Designing a minibinder for an XRE-family transcriptional regulator

The target is a Burkholderiaceae transcriptional regulator with an XRE-family helix-turn-helix domain: MELAEVFGAVLREHRIRAELTQEQFAFEADIRRNYVSMLELGQHQPTLTMLFSLAAALKCSPSDLIAEVEQKLKNSRRSLRKAPKPAKKRVKASPRKSGREATDSSPRRARG

The starting binder has 78 residues: SMSSAEAERRFRELVDSAVRTLEAMVDAGVPREDIESYAYSMLVRLLDLAKETGEKEIGRRFRRELKREYRRIMKRLQ

Predicted starting complex, target first:
């Protein structure tokens, strides 16, 4: 999921919890309502100045918004990271017990 | 484009007119939702004026004033 889409989802969740319409939120954030819609749909990313205005309108800190974005991105990456590479399967023409050869025993990536 | 002094006069007139109208709407018992929509429309007019004049900082000052006056006026509904 792209960063803009994740930010838009976080923004919308905060707006709904604050019980604000898009119009009310736009008024408080000093922007047009259609721009709120574009941000929430992930069609545009805010400047840093806009981020602070959005957070102020929601009565939260910009840190709160960004932390939620980071968490959603980490969760998404964690899910994708579990998918292994497809094994070269047709070698199974040998029906020998394919014990668990620890193939990829060690990941190739280095920490760093 | 117009001078900064001319832009400031236009911002002043718009905000002063909006504030008078908001107070009149509250006094007349206009539903809250309609007052809120009017306030938003005036914010949009201020945003448009800032774009038209190129006076972003002046426009920000007047939008802050509109929001402050709006909050003061809406407290009368509580």
């Amino acid at each position: 999921m792209e960063l803009a889409e994740v930010f838009g989802a976080v923004l919308r969740e905060h707006r709904i919890r604050a019980e604000l319409t898009q119009e009310q939120f736009a008024f408080e954030a000093d922007i047009r309502r259609n721009y709120v819609s574009m941000l929430e749909l992930g069609q545009h990313q805010p400047t840093l100045t806009m981020l602070f205005s959005l957070a102020a309108a929601l009565k939260c800190s910009p840190s709160d918004l960004i932390a939620e974005v980071e968490q959603k991105l980490k969760n998404s990456r964690r899910s994708l990271r579990k998918a292994p590479k497809p094994a070269k399967k047709r070698v199974k023409a040998s029906p020998r017990k394919s014990g668990r050869e620890a193939t990829d025993s060690s990941p190739r990536r280095a920490r760093g | 484009s117009m001078s900064s002094a001319e832009a400031e006069r236009r911002f002043r007139e718009l905000v002063d007119s909006a504030v008078r109208t908001l107070e009149a709407m509250v006094d007349a018992g206009v539903p809250r939702e309609d007052i809120e929509s009017y306030a938003y429309s005036m914010l949009v007019r201020l945003l448009d004026l800032a774009k038209e004049t190129g006076e972003k900082e002046i426009g920000r000052r007047f939008r802050r004033e509109l929001k402050r006056e709006y909050r003061r006026i809406m407290k009368r509904l509580q």

The site is a short stretch of the target, with E23, Q24, A26, F27, E28 and R33 in helices and D30, I31 and R32 in a loop. The binder meets it with its second and third helices. At the start, binder residues A39, Y40, L43, K67 and Y70 surround target F27, and binder L47 rests on target I31. Salt bridges link binder D48 to target R32, binder R63 and K67 to target D30, and binder R71 to target E28.

Every structure and effect on binding described here comes from computation rather than experiment. Each variant is built on the best design so far, called the template, and compared with it.

1. The Y70A variant is predicted to bind less tightly than the template. Y70, on the binder's third helix, lies against target F27, and with alanine there the model finds no reliable arrangement of the complex. A methyl group cannot cover what a tyrosine ring does, so the likely cost is lost aromatic packing. Y70 stays.

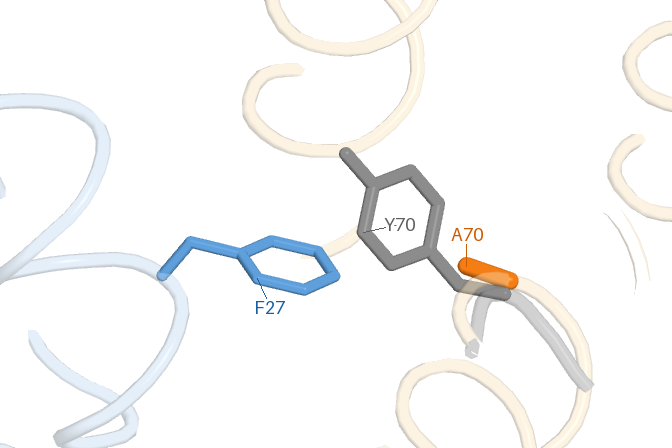
Y70A beside target F27 in superimposed designs, with the old side chain in gray, the new one in orange and the target in blue. Only one of the repeated predictions is pictured each time, with dashes for its possible hydrogen bonds; some don't hold up in repeat predictions, and the text doesn't count them.

2. Y40W/R71H is predicted to reduce affinity. In the template, binder Y40 touches target E23, F27 and R33 and hydrogen bonds to the R33 backbone, while binder R71 pairs with target E28. The variant has no dependable binding mode. Tryptophan is bulkier and lacks the hydroxyl, and histidine is short and mostly uncharged, so either could be responsible. Neither is kept.

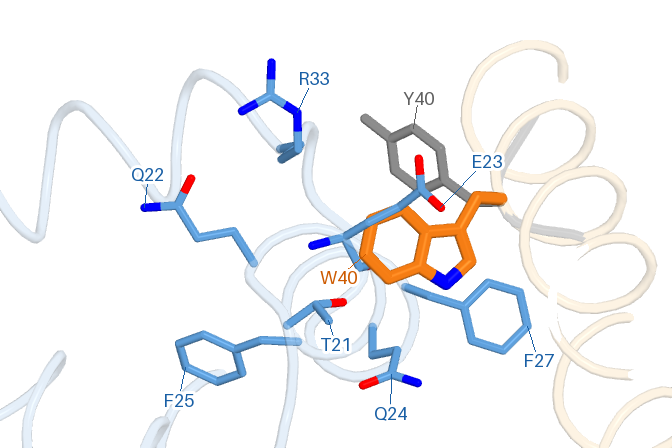
Y40W in superimposed designs, with nearby target residues including E23, F27 and R33.

3. After E36F, modelled binding improves greatly. The glutamate, on the binder's second helix, makes a hydrogen bond to target Q24, whereas phenylalanine lies across target E23, Q24 and F27. Broad nonpolar contact seems to be worth more here, and removing a negative charge near E23 may also help. Binder S37 loses its hydrogen bond to target E23 and binder Y40 its packing on target R33, but the trade pays, and E36F enters the template.

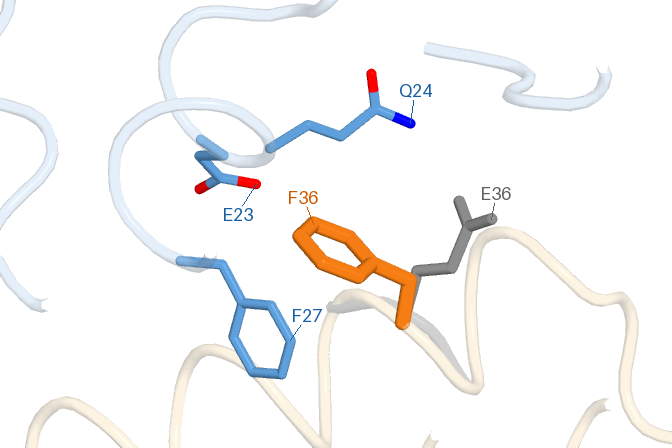
E36F with target E23, Q24 and F27, the two binders superimposed.

4. Q78M appears to disfavor the complex in the model. This is the binder's C-terminal residue, and neither glutamine nor methionine holds a steady contact with the target, so the interface offers no explanation. The template keeps Q78.

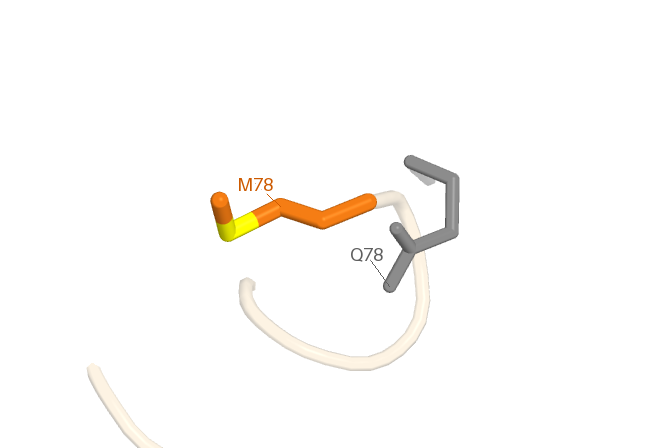
Q78M, with no target residue near enough to show.

5. For L43K, predicted affinity is about level with the template. Like the leucine on the second helix, lysine packs on target F27, and it adds hydrogen bonds to the backbone of target A26 and I31. Meanwhile binder K67 gains contact with target E28 but loses its salt bridge to target D30. The gains and losses may simply cancel, and L43 remains.

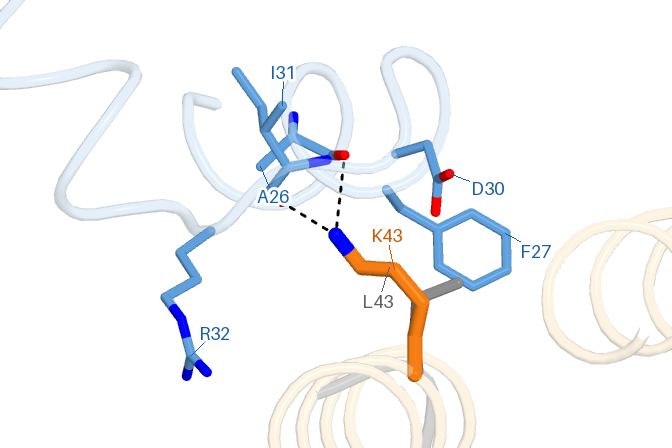
L43K among target A26, F27, D30, I31 and R32.

6. The L43P variant is expected to bind far less tightly. The leucine's contact with target F27 gives way to a complex that cannot be modelled with confidence. Proline has no backbone amide hydrogen to donate and tends to kink a helix, so it probably disturbs the second helix, which carries much of the binding face. The change is dropped.

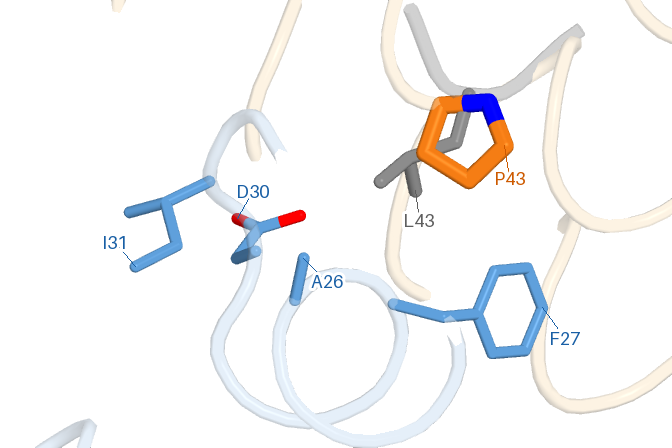
L43P near target A26, F27, D30 and I31 in superimposed designs.

7. L43V is predicted to lower affinity. Valine still touches target F27, but binder A39 no longer does, and binder Y40 picks up target A26. The shorter, beta-branched side chain, also less at home in a helix, seems to shift the fit around the ring. Together, the variants at 43 suggest that reach and helix compatibility matter more than being strictly hydrophobic. Leucine stays.

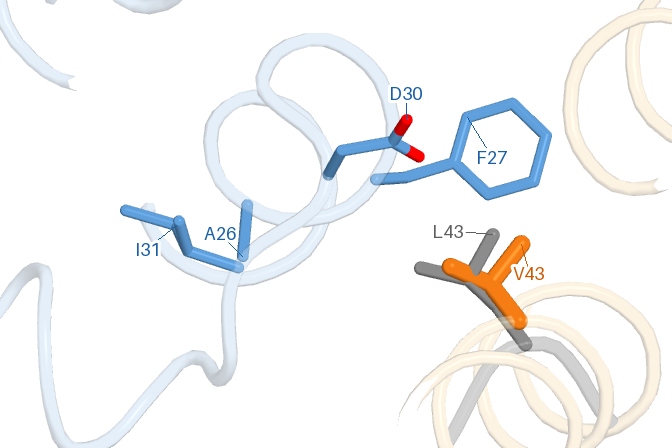
L43V with target A26, F27, D30 and I31.

8. With Y40N, computed binding deteriorates sharply. Binder Y40 packs on target E23 and F27 while hydrogen bonding to the backbone of target R33, and the asparagine variant yields no convincing complex. Asparagine can form hydrogen bonds, but it is probably too short to reach that backbone and has no ring for packing. The template is unchanged.

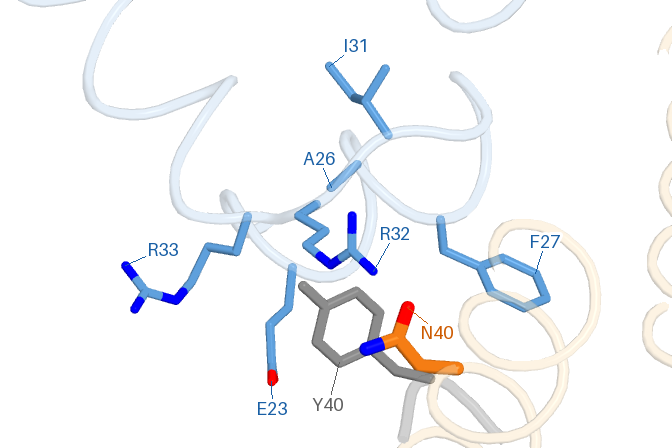
Y40N and the surrounding target residues, including E23, F27 and R33.

9. Relative to the template, E33D/A39L is predicted to disfavor the complex strongly. Both positions are on the binder's second helix, where E33 has no steady partner and A39 sits against target F27. The variant has no trustworthy placement on the target. Crowding by leucine is a natural suspect, though this pair alone cannot separate the two changes. Both are discarded.

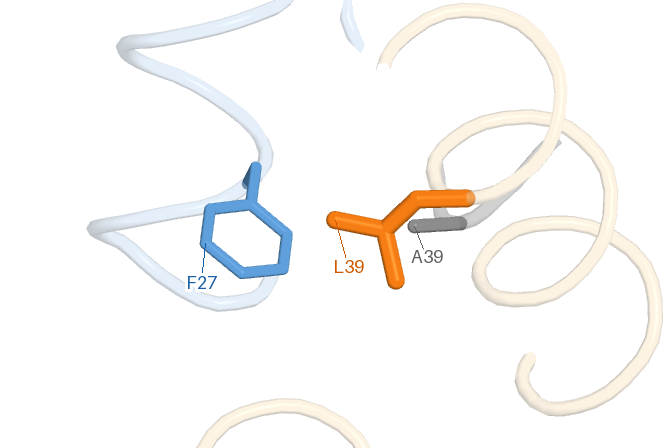
The A39L change beside target F27.

10. A39L alone gives a large loss of predicted affinity, again without a reliable complex. It is therefore enough to account for the previous result, and the effect of E33D remains unknown. Alanine already reaches target F27, so a larger side chain probably takes up space the ring needs. A39 is retained.

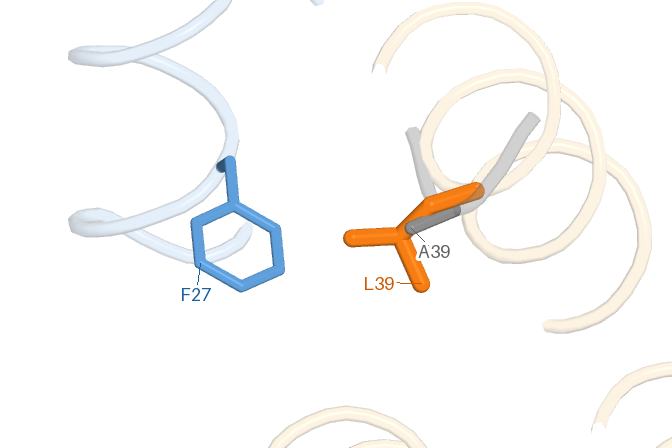
A39L as a single change, with target F27.

11. The F62I/M74A variant is predicted to bind more tightly. Both positions belong to the binder's third helix, and neither makes steady contact with the target before or after. The smaller side chains might alter how the binder's helices settle together, but the contacts do not explain the gain, and neither change can be credited alone. Both join the template.

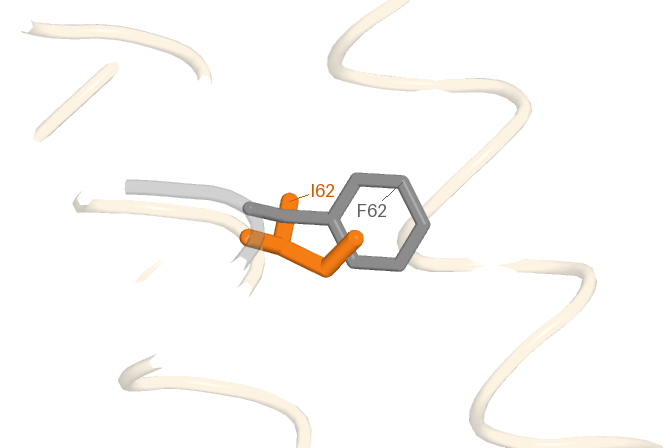
F62I, with no target residue close enough to draw.

12. K67E is expected to reduce affinity severely. On the third helix, K67 lays its chain against target F27 and forms a salt bridge with target D30. With glutamate, the model cannot place the binder confidently. The reversal puts a negative charge near the target's D30 and E28, plausibly turning attraction into repulsion. K67 stays.

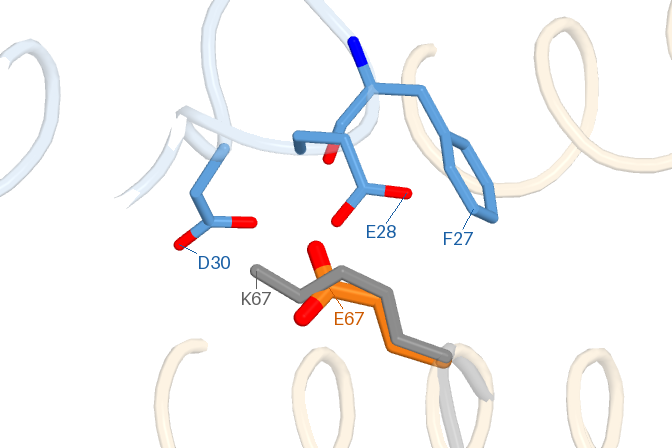
K67E near target F27, E28 and D30 in superimposed designs.

13. Following D48E, modelled binding deteriorates markedly. Either acid at this second-helix position forms a salt bridge with target R32, although binder L47 loses its contact with that arginine in the variant. The extra methylene may hold R32 in a less favorable position, but the contacts account poorly for so large a drop. Aspartate is kept.

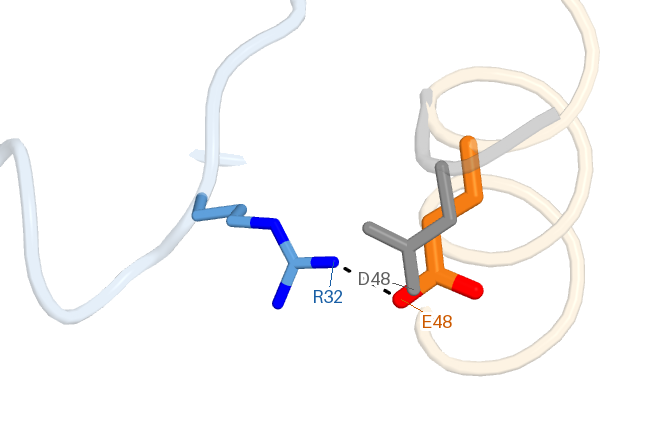
D48E with target R32.

14. L66F seems to favor complex formation in the model. The leucine on the binder's third helix has no steady target contact, while phenylalanine reaches target F27 and adds another ring to the pocket around it. That packing apparently outweighs two lost contacts, binder L43 with target D30 and binder L47 with target R32. Since the latter can go in an improved design, it is unlikely to explain D48E by itself. L66F is carried forward.

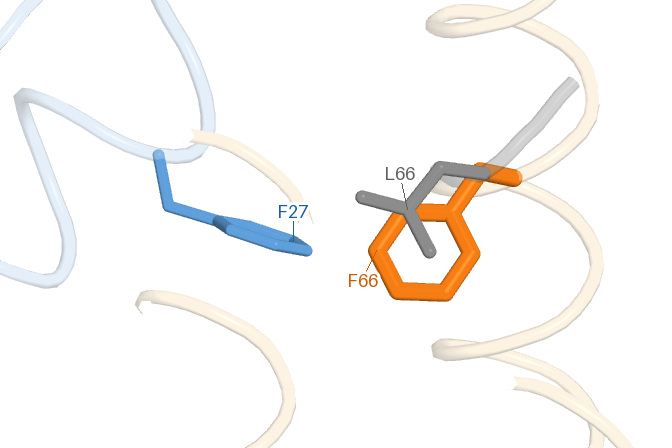
L66F beside target F27.

15. For F36E/A50E, predicted affinity falls steeply, and no dependable complex emerges. The first change removes the binder ring that covers target E23, Q24 and F27. The second adds a charge at a second-helix position with no steady target contact. Losing F36 is a likely cause, given the earlier gain from E36F, but A50E may contribute. The template keeps F36 and A50.

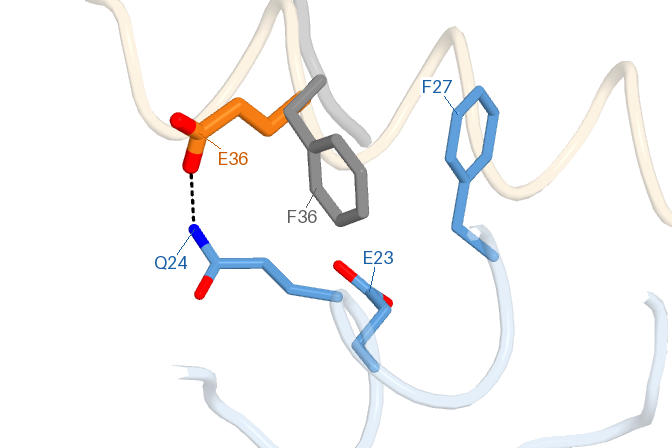
F36E with target E23, Q24 and F27.

16. The K51E variant is predicted to bind more tightly than the template. The lysine, about a turn along the helix from binder D48, makes no steady contact with the target. Glutamate forms a salt bridge with target R32, and binder L47 regains its packing on that residue. A second acid in place of a positive charge probably helps hold the arginine. K51E is adopted.

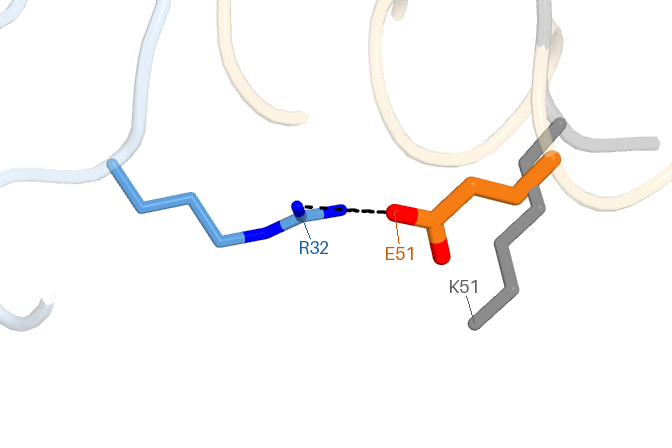
K51E with target R32.

17. Y40H is predicted to reduce affinity substantially. Histidine keeps the tyrosine's packing on target E23 and F27 and also touches target R33, while binder V44 gains contact with target R32. What disappears is the hydrogen bond to the R33 backbone. The added contacts do not compensate, which suggests that the length and hydroxyl of tyrosine matter as well as its ring. Y40 remains.

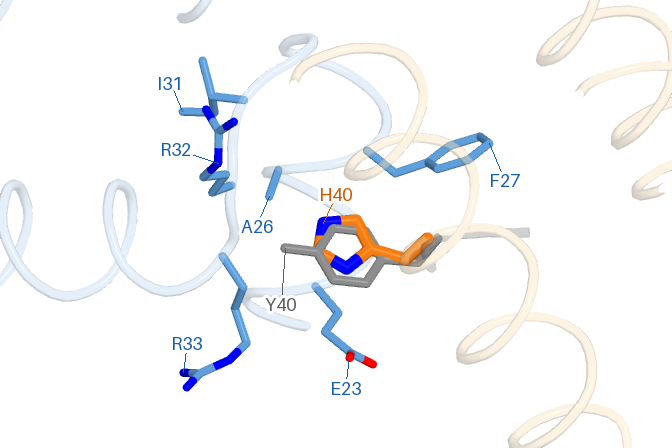
Y40H among target residues including E23, F27, R32 and R33.

18. After Y40R/E51S, computed binding is much worse, and the complex cannot be modelled reliably. Arginine replaces the binder's well-fitted tyrosine with a flexible positive side chain near target R32 and R33. Serine removes the acid that pairs binder position 51 with target R32. Both changes are plausible liabilities, their shares cannot be separated, and neither is kept.

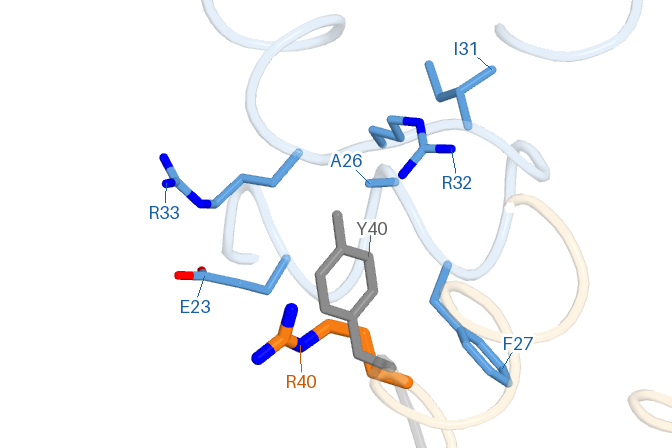
Y40R with nearby target residues including E23, F27, R32 and R33.

The best design overall is E36F/K51E/F62I/L66F/M74A. It has a confidently modelled interface and is predicted to bind far better than the starting binder.

Its sequence is: SMSSAEAERRFRELVDSAVRTLEAMVDAGVPREDIFSYAYSMLVRLLDLAEETGEKEIGRRIRREFKREYRRIAKRLQ

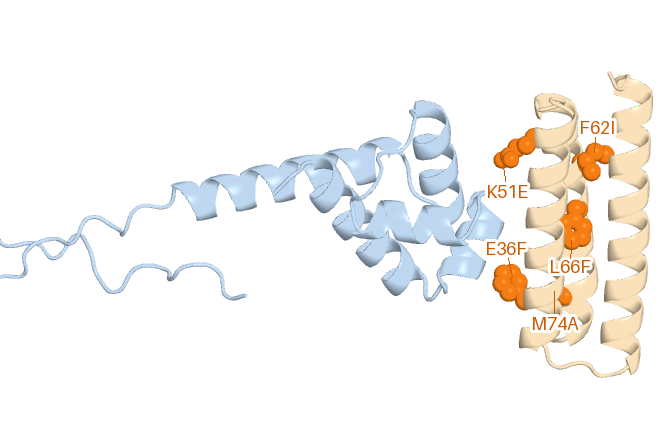
The whole final complex, with the target in pale blue, the binder in pale orange and the side chains that differ from the start as orange spheres.

Above all, the predictions favor a close-fitting pocket for target F27. On the binder, that means aromatic rings at 36, 66 and 70, a small alanine at 39, and a side chain with enough reach at 43, where leucine and lysine do about equally well. Position 40 does best as tyrosine, which combines packing with a hydrogen bond to the target's R33 backbone.

Around that pocket, the predictions favor complementary charges. Binder D48 and E51 hold target R32, with binder L47 packed against target I31 and R32. Binder R63 and K67 meet target D30, and binder R71 meets target E28, although R63 and R71 are never tested alone. Away from the interface, I62 and A74 help as a pair, for reasons the contacts do not reveal.

The changes to avoid, according to the models, are extra bulk at 39, proline or valine at 43, replacing Y40, stripping the ring from 36 or 70, and reversing the charge at 67. Even lengthening D48 to glutamate is predicted to be costly, so a matching charge probably also needs the right reach.